Mutating a minibinder against the lipoprotein LptE

The target was the LPS-assembly lipoprotein LptE from Pasteurellaceae: MMHKLKYIFALSATLLLSSCGFHFANDQLSQKLFKEVKLSSGDKYSDIAIAMRKELRTHGVTLVEEGNVPTLKLNGSTSSDEVVSVFKQGREAESLLSLSVSASLQMPDKKQYPIEVQVSRTFFDNSRAALAKNAEQQLIRNDMYKQAAQQILIKMISIQQQY

The starting design was an 88-residue minibinder: SNRELERYKAENLILTLYQDEKANIYFVRVRFFDDKEDELYIFYVVFDADDLEKYEVMFVNPEQELDEEILEKLVEKARELVRKYRGR

Co-folded model of the target and the binder:
């Protein structure tokens, strides 16, 4: 009985350690599947274009202008700010910041695959000066665009694996 | 309150004008990009609404430093944007 229990504990510990290897394997897989990508957007200085370039480069993807490689087209993004709760006679509020991004991935065989992602965050407004509010919202939006770019990359990998 | 009043957009530079009437200021968000279209700097230029020669600079990342000569040129661009809005 004691020897069988020791083996069960050892097996469980081995399974827990494999989760770290999972993160490493995912990074290597993305590098293998997407060496070079063309990125197309209507506005190269849009927040989604900035975030997408950074995310692709962070994962070892080379952005190219020419070649028979996959093309990620950023069709656009829509953002909104909606008050969802108010407090203290309207001097404090909770808002929902929402982001939707529309993209498509065209593979070298010219087939196109739609990619749609949505991200949301809450923002607490306590009647701060407009400058401080603007700066904090910019930080939150930068994080939202980073998450959207990560979700797009995951969907790109999923599409590639179906080939 | 956080409504965009005016915008200037060029190859490496985006300026966005805002106003806080209660504080009697204009503030301009400055975004500056490198040749690979990655964001190098993001900061605010805050102007006294009654005297645009009085200004302060607030970096989003407080550890950022920008060459003084480049900063002065960007501040003047931001001031021009405020003048354009007011001249309407």
């Amino acid at each position: 009985m004691m020897h069988k229990l020791k083996y069960i504990f050892a097996l469980s510990a081995t399974l827990l350690l494999s989760s770290c290897g999972f993160h490493f394997a995912n990074d290597q897989l993305s590098q293998k599947l997407f060496k070079e990508v063309k990125l197309s957007s209507g506005d190269k200085y849009s927040d989604i274009a900035i975030a997408m370039r950074k995310e692709l480069r962070t994962h070892g993807v080379t952005l190219v202008e020419e070649g028979n490689v996959p093309t990620l087209k950023l069709n656009g993004s829509t953002s909104s700010d909606e008050v969802v709760s108010v407090f203290k006679q309207g001097r404090e509020a909770e808002s929902l910041l929402s982001l939707s991004v529309s993209a498509s991935l065209q593979m070298p065989d010219k087939k196109q695959y739609p990619i749609e992602v949505q991200v949301s965050r809450t923002f607490f407004d306590n009647s701060r000066a407009a400058l401080a509010k603007n700066a904090e919202q910019q930080l939150i939006r930068n994080d939202m665009y980073k998450q959207a770019a990560q979700q797009i990359l995951i969907k790109m990998i999923s599409i590639q694996q179906q080939y | 309150s956080n409504r965009e009043l005016e915008r200037y957009k060029a190859e490496n530079l985006i300026l966005t004008l805002y106003q806080d009437e209660k504080a009697n200021i204009y503030f301009v968000r400055v975004r500056f990009f490198d040749d690979k279209e990655d964001e190098l700097y993001i900061f605010y230029v805050v102007f006294d609404a009654d005297d645009l020669e009085k200004y302060e600079v607030m970096f989003v990342n407080p550890e950022q430093e920008l060459d003084e000569e480049i900063l002065e040129k960007l501040v003047e661009k931001a001031r021009e944007l405020v003048r354009k809005y007011r001249g309407r």

The site on the target had two parts. One comprised the loop residues Lys44, Tyr45 and Ser46 and the helical residues Asp47, Ile50, Arg53 and Arg57. The other ran from Ala129, in a loop, along a helix to Asn142. The binder faced both mainly with its beta strands.

All structures and binding outcomes described here were computed, and none was measured. Each design carried one mutation in the binder and was compared with the incumbent, the best design up to that point.

The first design put leucine in place of Val60, a loop residue that rested against the target's Leu139. Computed binding went up, and this design became the incumbent. Leu60 kept that contact and also reached the target's Ala135 and Gln138, so the longer side chain probably covered more of the helix. Elsewhere, the binder's Asn2 lost a hydrogen bond to the target's Asn134, and its Arg29 came close to the target's Arg141, another positive charge.

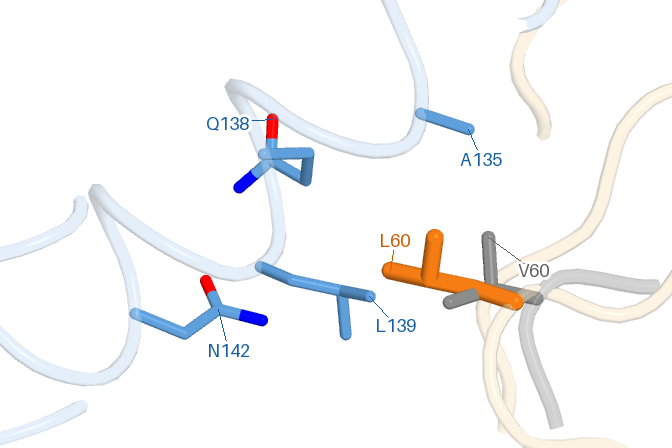
Leucine (orange) in place of Val60 (gray), with the target's Ala135, Gln138, Leu139 and Asn142 in blue. Each close-up shows one of several predicted models, with close polar atoms joined by dashes; the text counts only contacts that most of the models share.

Methionine was next tried in place of Phe27, whose ring lay against the target's Ala130, Leu131 and Asn134 from the binder's third strand. Predicted affinity decreased sharply. Met27 still touched Ala130 and Leu131 but no longer Asn134. Although both side chains are hydrophobic, a flexible chain probably could not cover this surface as a broad, rigid ring did.

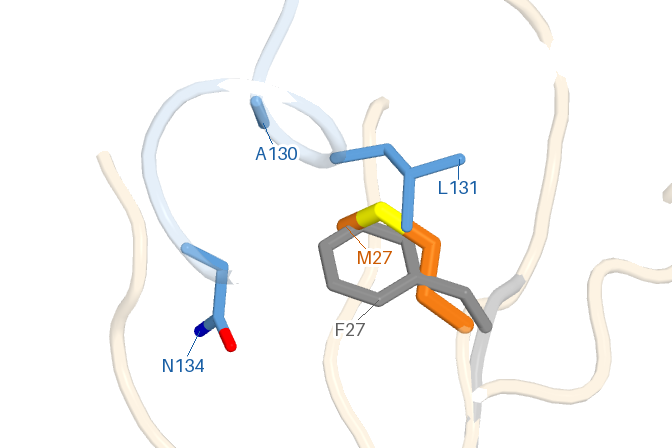
Methionine in place of Phe27, beside the target's Ala130, Leu131 and Asn134.

Another design had glycine in place of Glu11, a loop residue with no lasting target contact in the incumbent. It was far inferior by the score. Gly11 made no steady contact either, but the binder's Glu37 lost its packing against the target's Tyr45 and its backbone hydrogen bond to the target's Arg53. Contacts at position 11 do not explain the result. Glycine frees the backbone and may have loosened this edge of the binder.

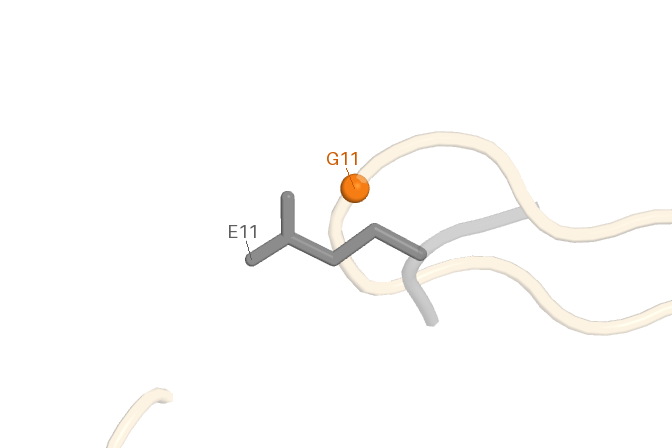
Glycine in place of Glu11, with no target residue near enough to be drawn.

Phe33, in the third strand, nestled against the target's Tyr45 and Ile50. Asparagine in its place was predicted to destabilize the complex severely, and the binder could not be positioned reliably. A small polar amide presumably offered little to an aromatic and aliphatic surface that had suited the ring.

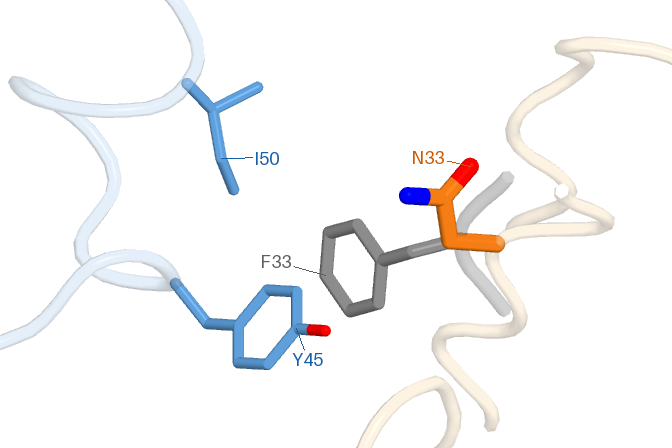
Asparagine in place of Phe33, overlaid on the earlier pose near the target's Tyr45 and Ile50.

Glutamine was then put in place of Phe27, the ring over the target's Ala130, Leu131 and Asn134. Computed binding went down steeply. Gln27 touched Leu131 and hydrogen-bonded to Asn134, but it left Ala130. The binder's Tyr18 also lost its packing against Asn134, and its Tyr44 lost a hydrogen bond to that residue. The new polar contact apparently could not repay the loss of the ring and the disturbance around it.

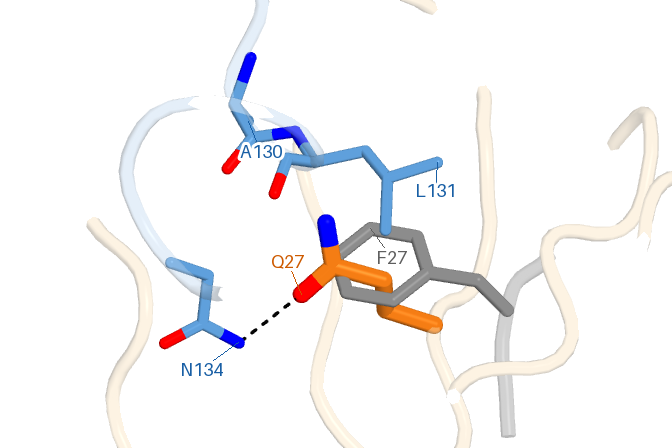
Glutamine in place of Phe27, with the target's Ala130, Leu131 and Asn134.

With serine in place of Phe27, at the same three target residues, predicted affinity decreased greatly. No dependable binding pose emerged. Serine is short and polar, and it probably left the nonpolar surface of Ala130 and Leu131 uncovered.

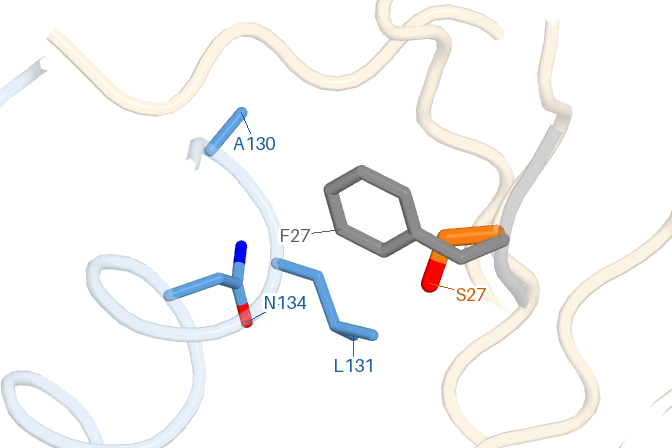
Serine in place of Phe27, overlaid on the earlier pose by the target's Ala130, Leu131 and Asn134.

The next mutation put tyrosine in place of Arg31, a third-strand residue that formed a salt bridge with the target's Asp47. This design proved much inferior by the score, and its placement on the target was uncertain. Tyrosine cannot supply a positive charge to the aspartate, and its stiff ring may also have fitted poorly where a flexible chain had lain.

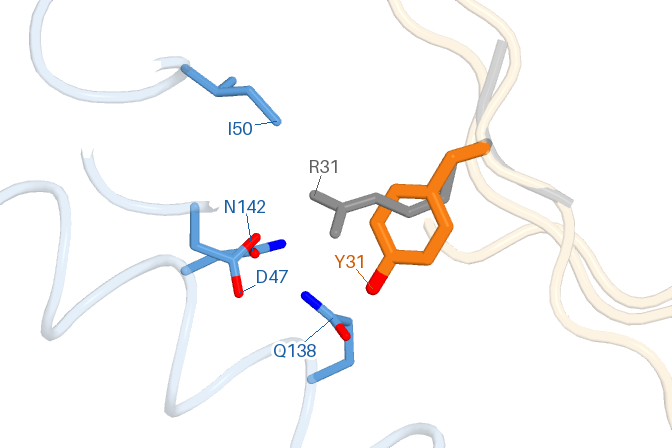
Tyrosine in place of Arg31, overlaid on the earlier pose near the target's Asp47, Ile50, Gln138 and Asn142.

Tyr44, in the binder's fourth strand, pressed against the target's Leu131, Asn134 and Ala135 and hydrogen-bonded to Asn134, including its backbone. With phenylalanine in its place, computed binding went down. Phe44 retained the packing but lost the hydrogen bonding. Because the two residues differ only by a hydroxyl group, the comparison suggested that the hydroxyl contributed beyond what the ring supplied.

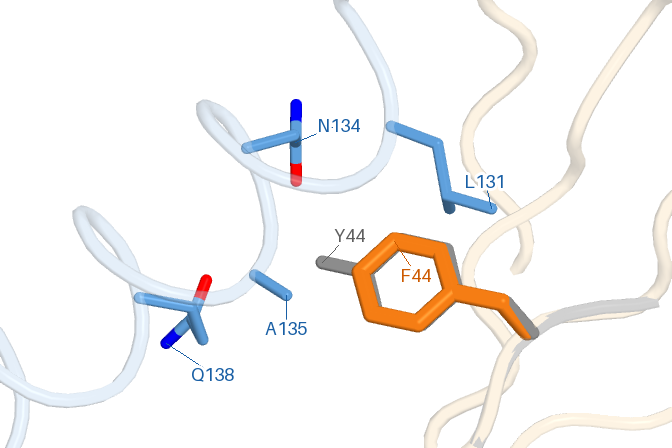
Phenylalanine in place of Tyr44, among the target's Leu131, Asn134, Ala135 and Gln138.

In the same strand, leucine was tried in place of Ile42, which leaned on the target's Gln138. The mutation was predicted to destabilize the complex. Leu42 only grazed Gln138 and Asn142, and the binder's Ile14 lost contact with the target's Tyr45. Shape probably mattered more than size, since the two residues are isomers and isoleucine branches nearer the backbone, an arrangement that suits beta strands.

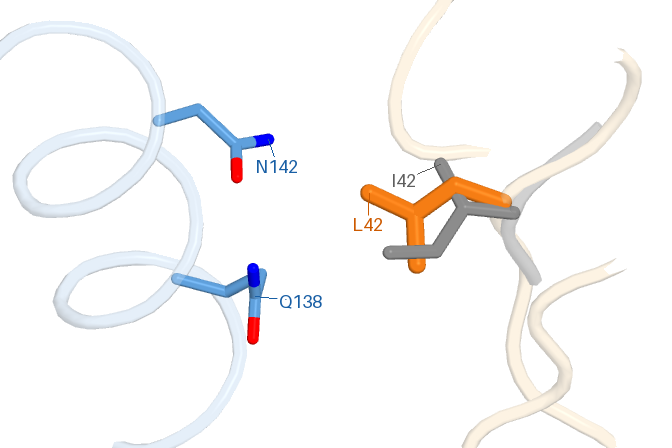
Leucine in place of Ile42, facing the target's Gln138 and Asn142.

Phenylalanine in place of Ile42 set a ring at that contact with the target's Gln138. Predicted affinity decreased. Phe42 did lie against Gln138, but the binder's Leu60 no longer did. The ring may have displaced this neighbouring contact, and like leucine it lacked the branch next to the backbone.

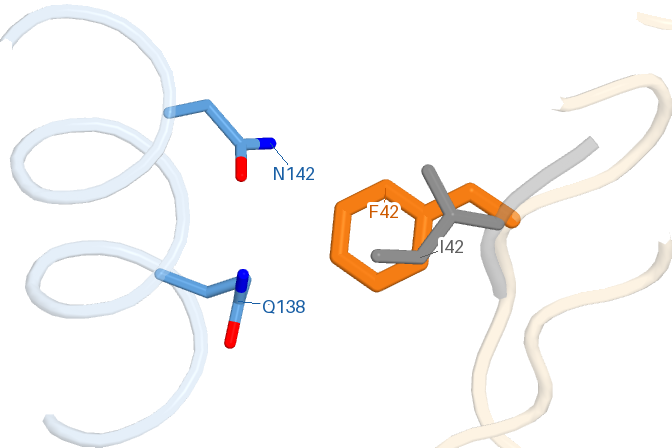
Phenylalanine in place of Ile42, facing the target's Gln138 and Asn142.

A further design placed aspartate where Phe27 had met the target's Ala130, Leu131 and Asn134. Computed binding went down by a wide margin, and the prediction settled on no trustworthy pose. Besides removing the ring, the mutation would have put a charge against a largely nonpolar patch, where shedding water is likely to be costly.

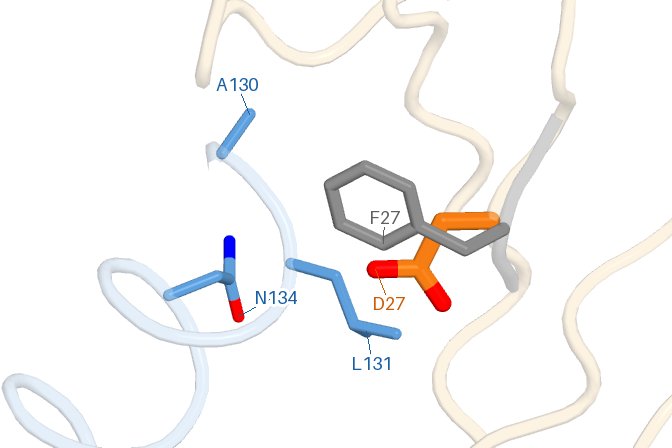
Aspartate in place of Phe27, overlaid on the earlier pose by the target's Ala130, Leu131 and Asn134.

Glutamate was tested in place of Asp38, the fourth-strand residue that formed a salt bridge with the target's Arg57. Predicted affinity was essentially unchanged, and the incumbent stayed. Glu38 preserved the salt bridge and added packing against Arg57. The long, mobile arginine could apparently accommodate an acid of either length.

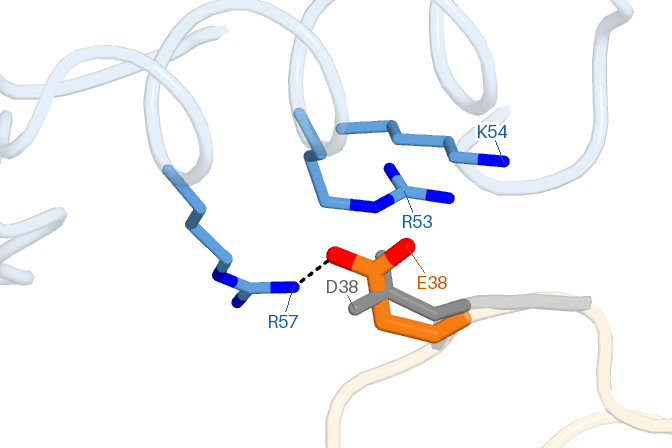
Glutamate in place of Asp38, near the target's Arg53, Lys54 and Arg57.

Methionine was then put in place of Leu60, which touched the target's Ala135, Gln138 and Leu139. The result was inferior by the score. Met60 kept Gln138 and Leu139 but missed Ala135, as the original valine had. Elsewhere, the binder's Asn2 regained its hydrogen bond to the target's Asn134, while its Ile14 left the target's Tyr45. Leucine's forked end seemed to fit this part of the helix best.

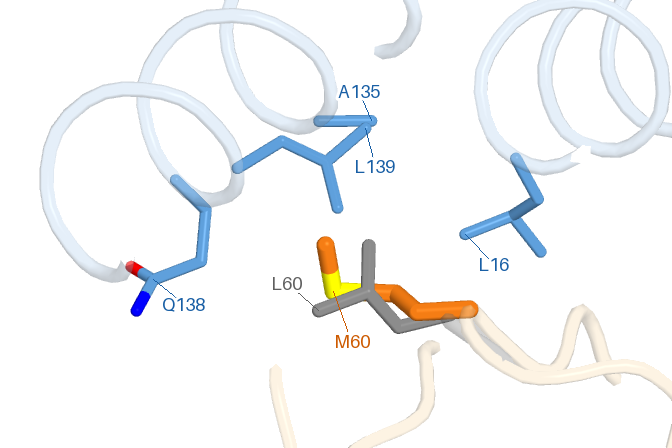
Methionine in place of Leu60, with the old binder overlaid on the new pose and the target's Leu16, Ala135, Gln138 and Leu139 drawn.

Arg29, in the third strand, hydrogen-bonded to the target's Gln138 and lay near the target's Arg141. Glutamine in its place was predicted to stabilize the complex, and this design, which retained Leu60, became the incumbent. Gln29 hydrogen-bonded to both Asn134 and Gln138. A neutral amide can donate and accept hydrogen bonds, and here it probably also relieved repulsion from Arg141.

Other contacts shifted too, so the gain may not have been wholly local. The binder's Glu11 and Asn12 replaced Ile14 against the target's Tyr45, and its Asn2 hydrogen-bonded to the target's Asn134. Its Lys9 lost a salt bridge to the target's Asp43, and its Lys36 lost a backbone hydrogen bond to the target's Arg57.

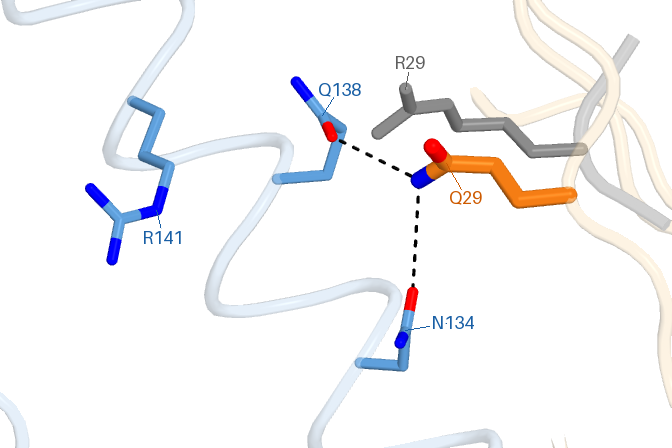
Glutamine in place of Arg29, with the target's Asn134, Gln138 and Arg141.

On this new background, methionine was again tried in place of Phe27, which still covered the target's Ala130, Leu131 and Asn134. Predicted affinity decreased markedly. Met27 once more failed to reach Asn134, and the binder's contacts around the target's Tyr45 rearranged. The preference for the ring therefore appeared to hold with either arginine or glutamine at position 29.

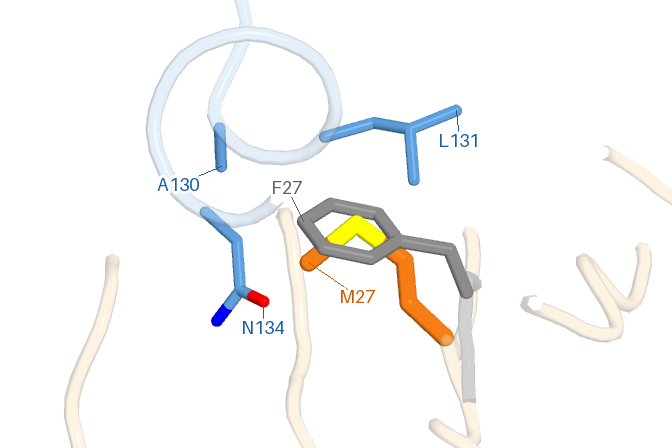
Methionine in place of Phe27 in the Gln29 design, beside the target's Ala130, Leu131 and Asn134.

Asn2, in a loop at the binder's amino terminus, touched and hydrogen-bonded to the target's Asn134. With leucine in its place, computed binding stayed about level, and the mutation was not kept. Leu2 gave up the hydrogen bond and rested on Ala130 and Asn134, while the binder's Asp20 gained a hydrogen bond to the backbone of the target's Ala130. The gains and the loss may have cancelled.

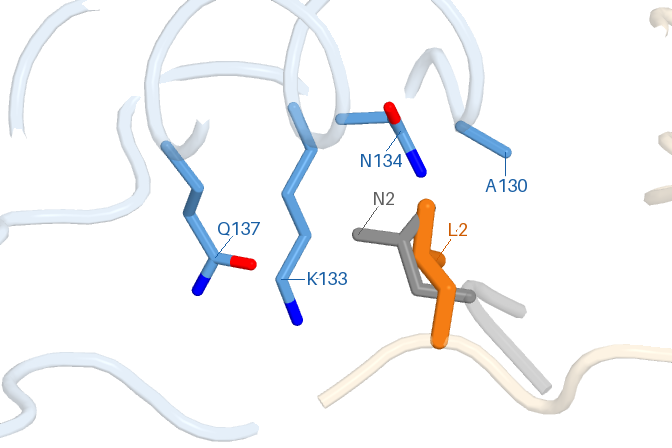
Leucine in place of Asn2, near the target's Ala130, Lys133, Asn134 and Gln137.

Valine was tried in place of Glu11, which now lay against the target's Tyr45. The design was about equal to the incumbent by the score and did not replace it. Val11 made the same contact, suggesting that the charge was dispensable. The earlier result with glycine, though obtained on a different background, may thus have reflected the absence of any side chain.

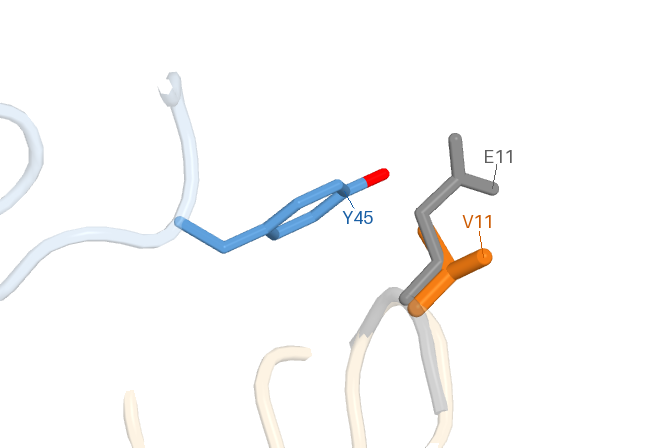
Valine in place of Glu11, next to the target's Tyr45.

The best design overall carried leucine in place of Val60 and glutamine in place of Arg29. It was far superior to the starting design by the score, and its interface was predicted with confidence.

Its sequence was: SNRELERYKAENLILTLYQDEKANIYFVQVRFFDDKEDELYIFYVVFDADDLEKYEVMFLNPEQELDEEILEKLVEKARELVRKYRGR

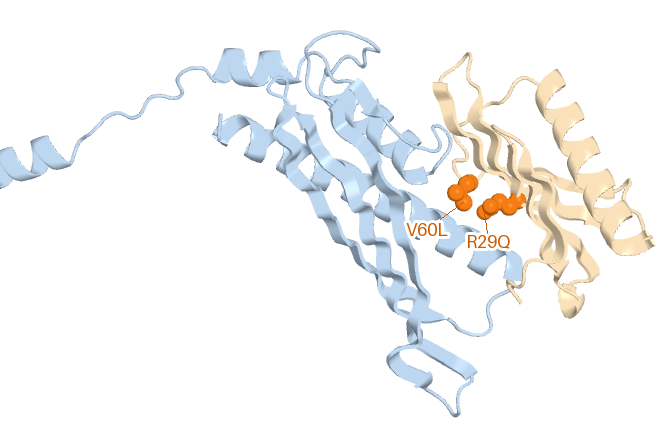
The final complex, with the target in pale blue, the binder in pale orange, and the mutated side chains Gln29 and Leu60 as orange spheres.

The predictions favored a binder that held both parts of the site. On the target helix beginning at Ala130, they favored phenylalanine at binder position 27 over Ala130, Leu131 and Asn134, and tyrosine at 44 for both packing and hydrogen bonding. Further along, they preferred isoleucine at 42 against Gln138, leucine at 60 across Ala135, Gln138 and Leu139, and a neutral amide at 29 between Asn134 and Gln138. In the other part, they favored the binder's Phe33 against the target's Tyr45 and Ile50, and its Arg31 opposite the target's Asp47. Either acid at binder position 38 served the target's Arg57, and positions 2 and 11 allowed some choice.

The predictions argued against flexible or polar replacements for the ring at binder position 27, a small polar residue at 33, removal of the hydroxyl at 44 or the arginine at 31, glycine at 11, and a positive charge near the target's Arg141. At positions 27, 42 and 60, hydrophobicity alone was not enough, and the preferred side chain appeared to be the one whose shape matched the target.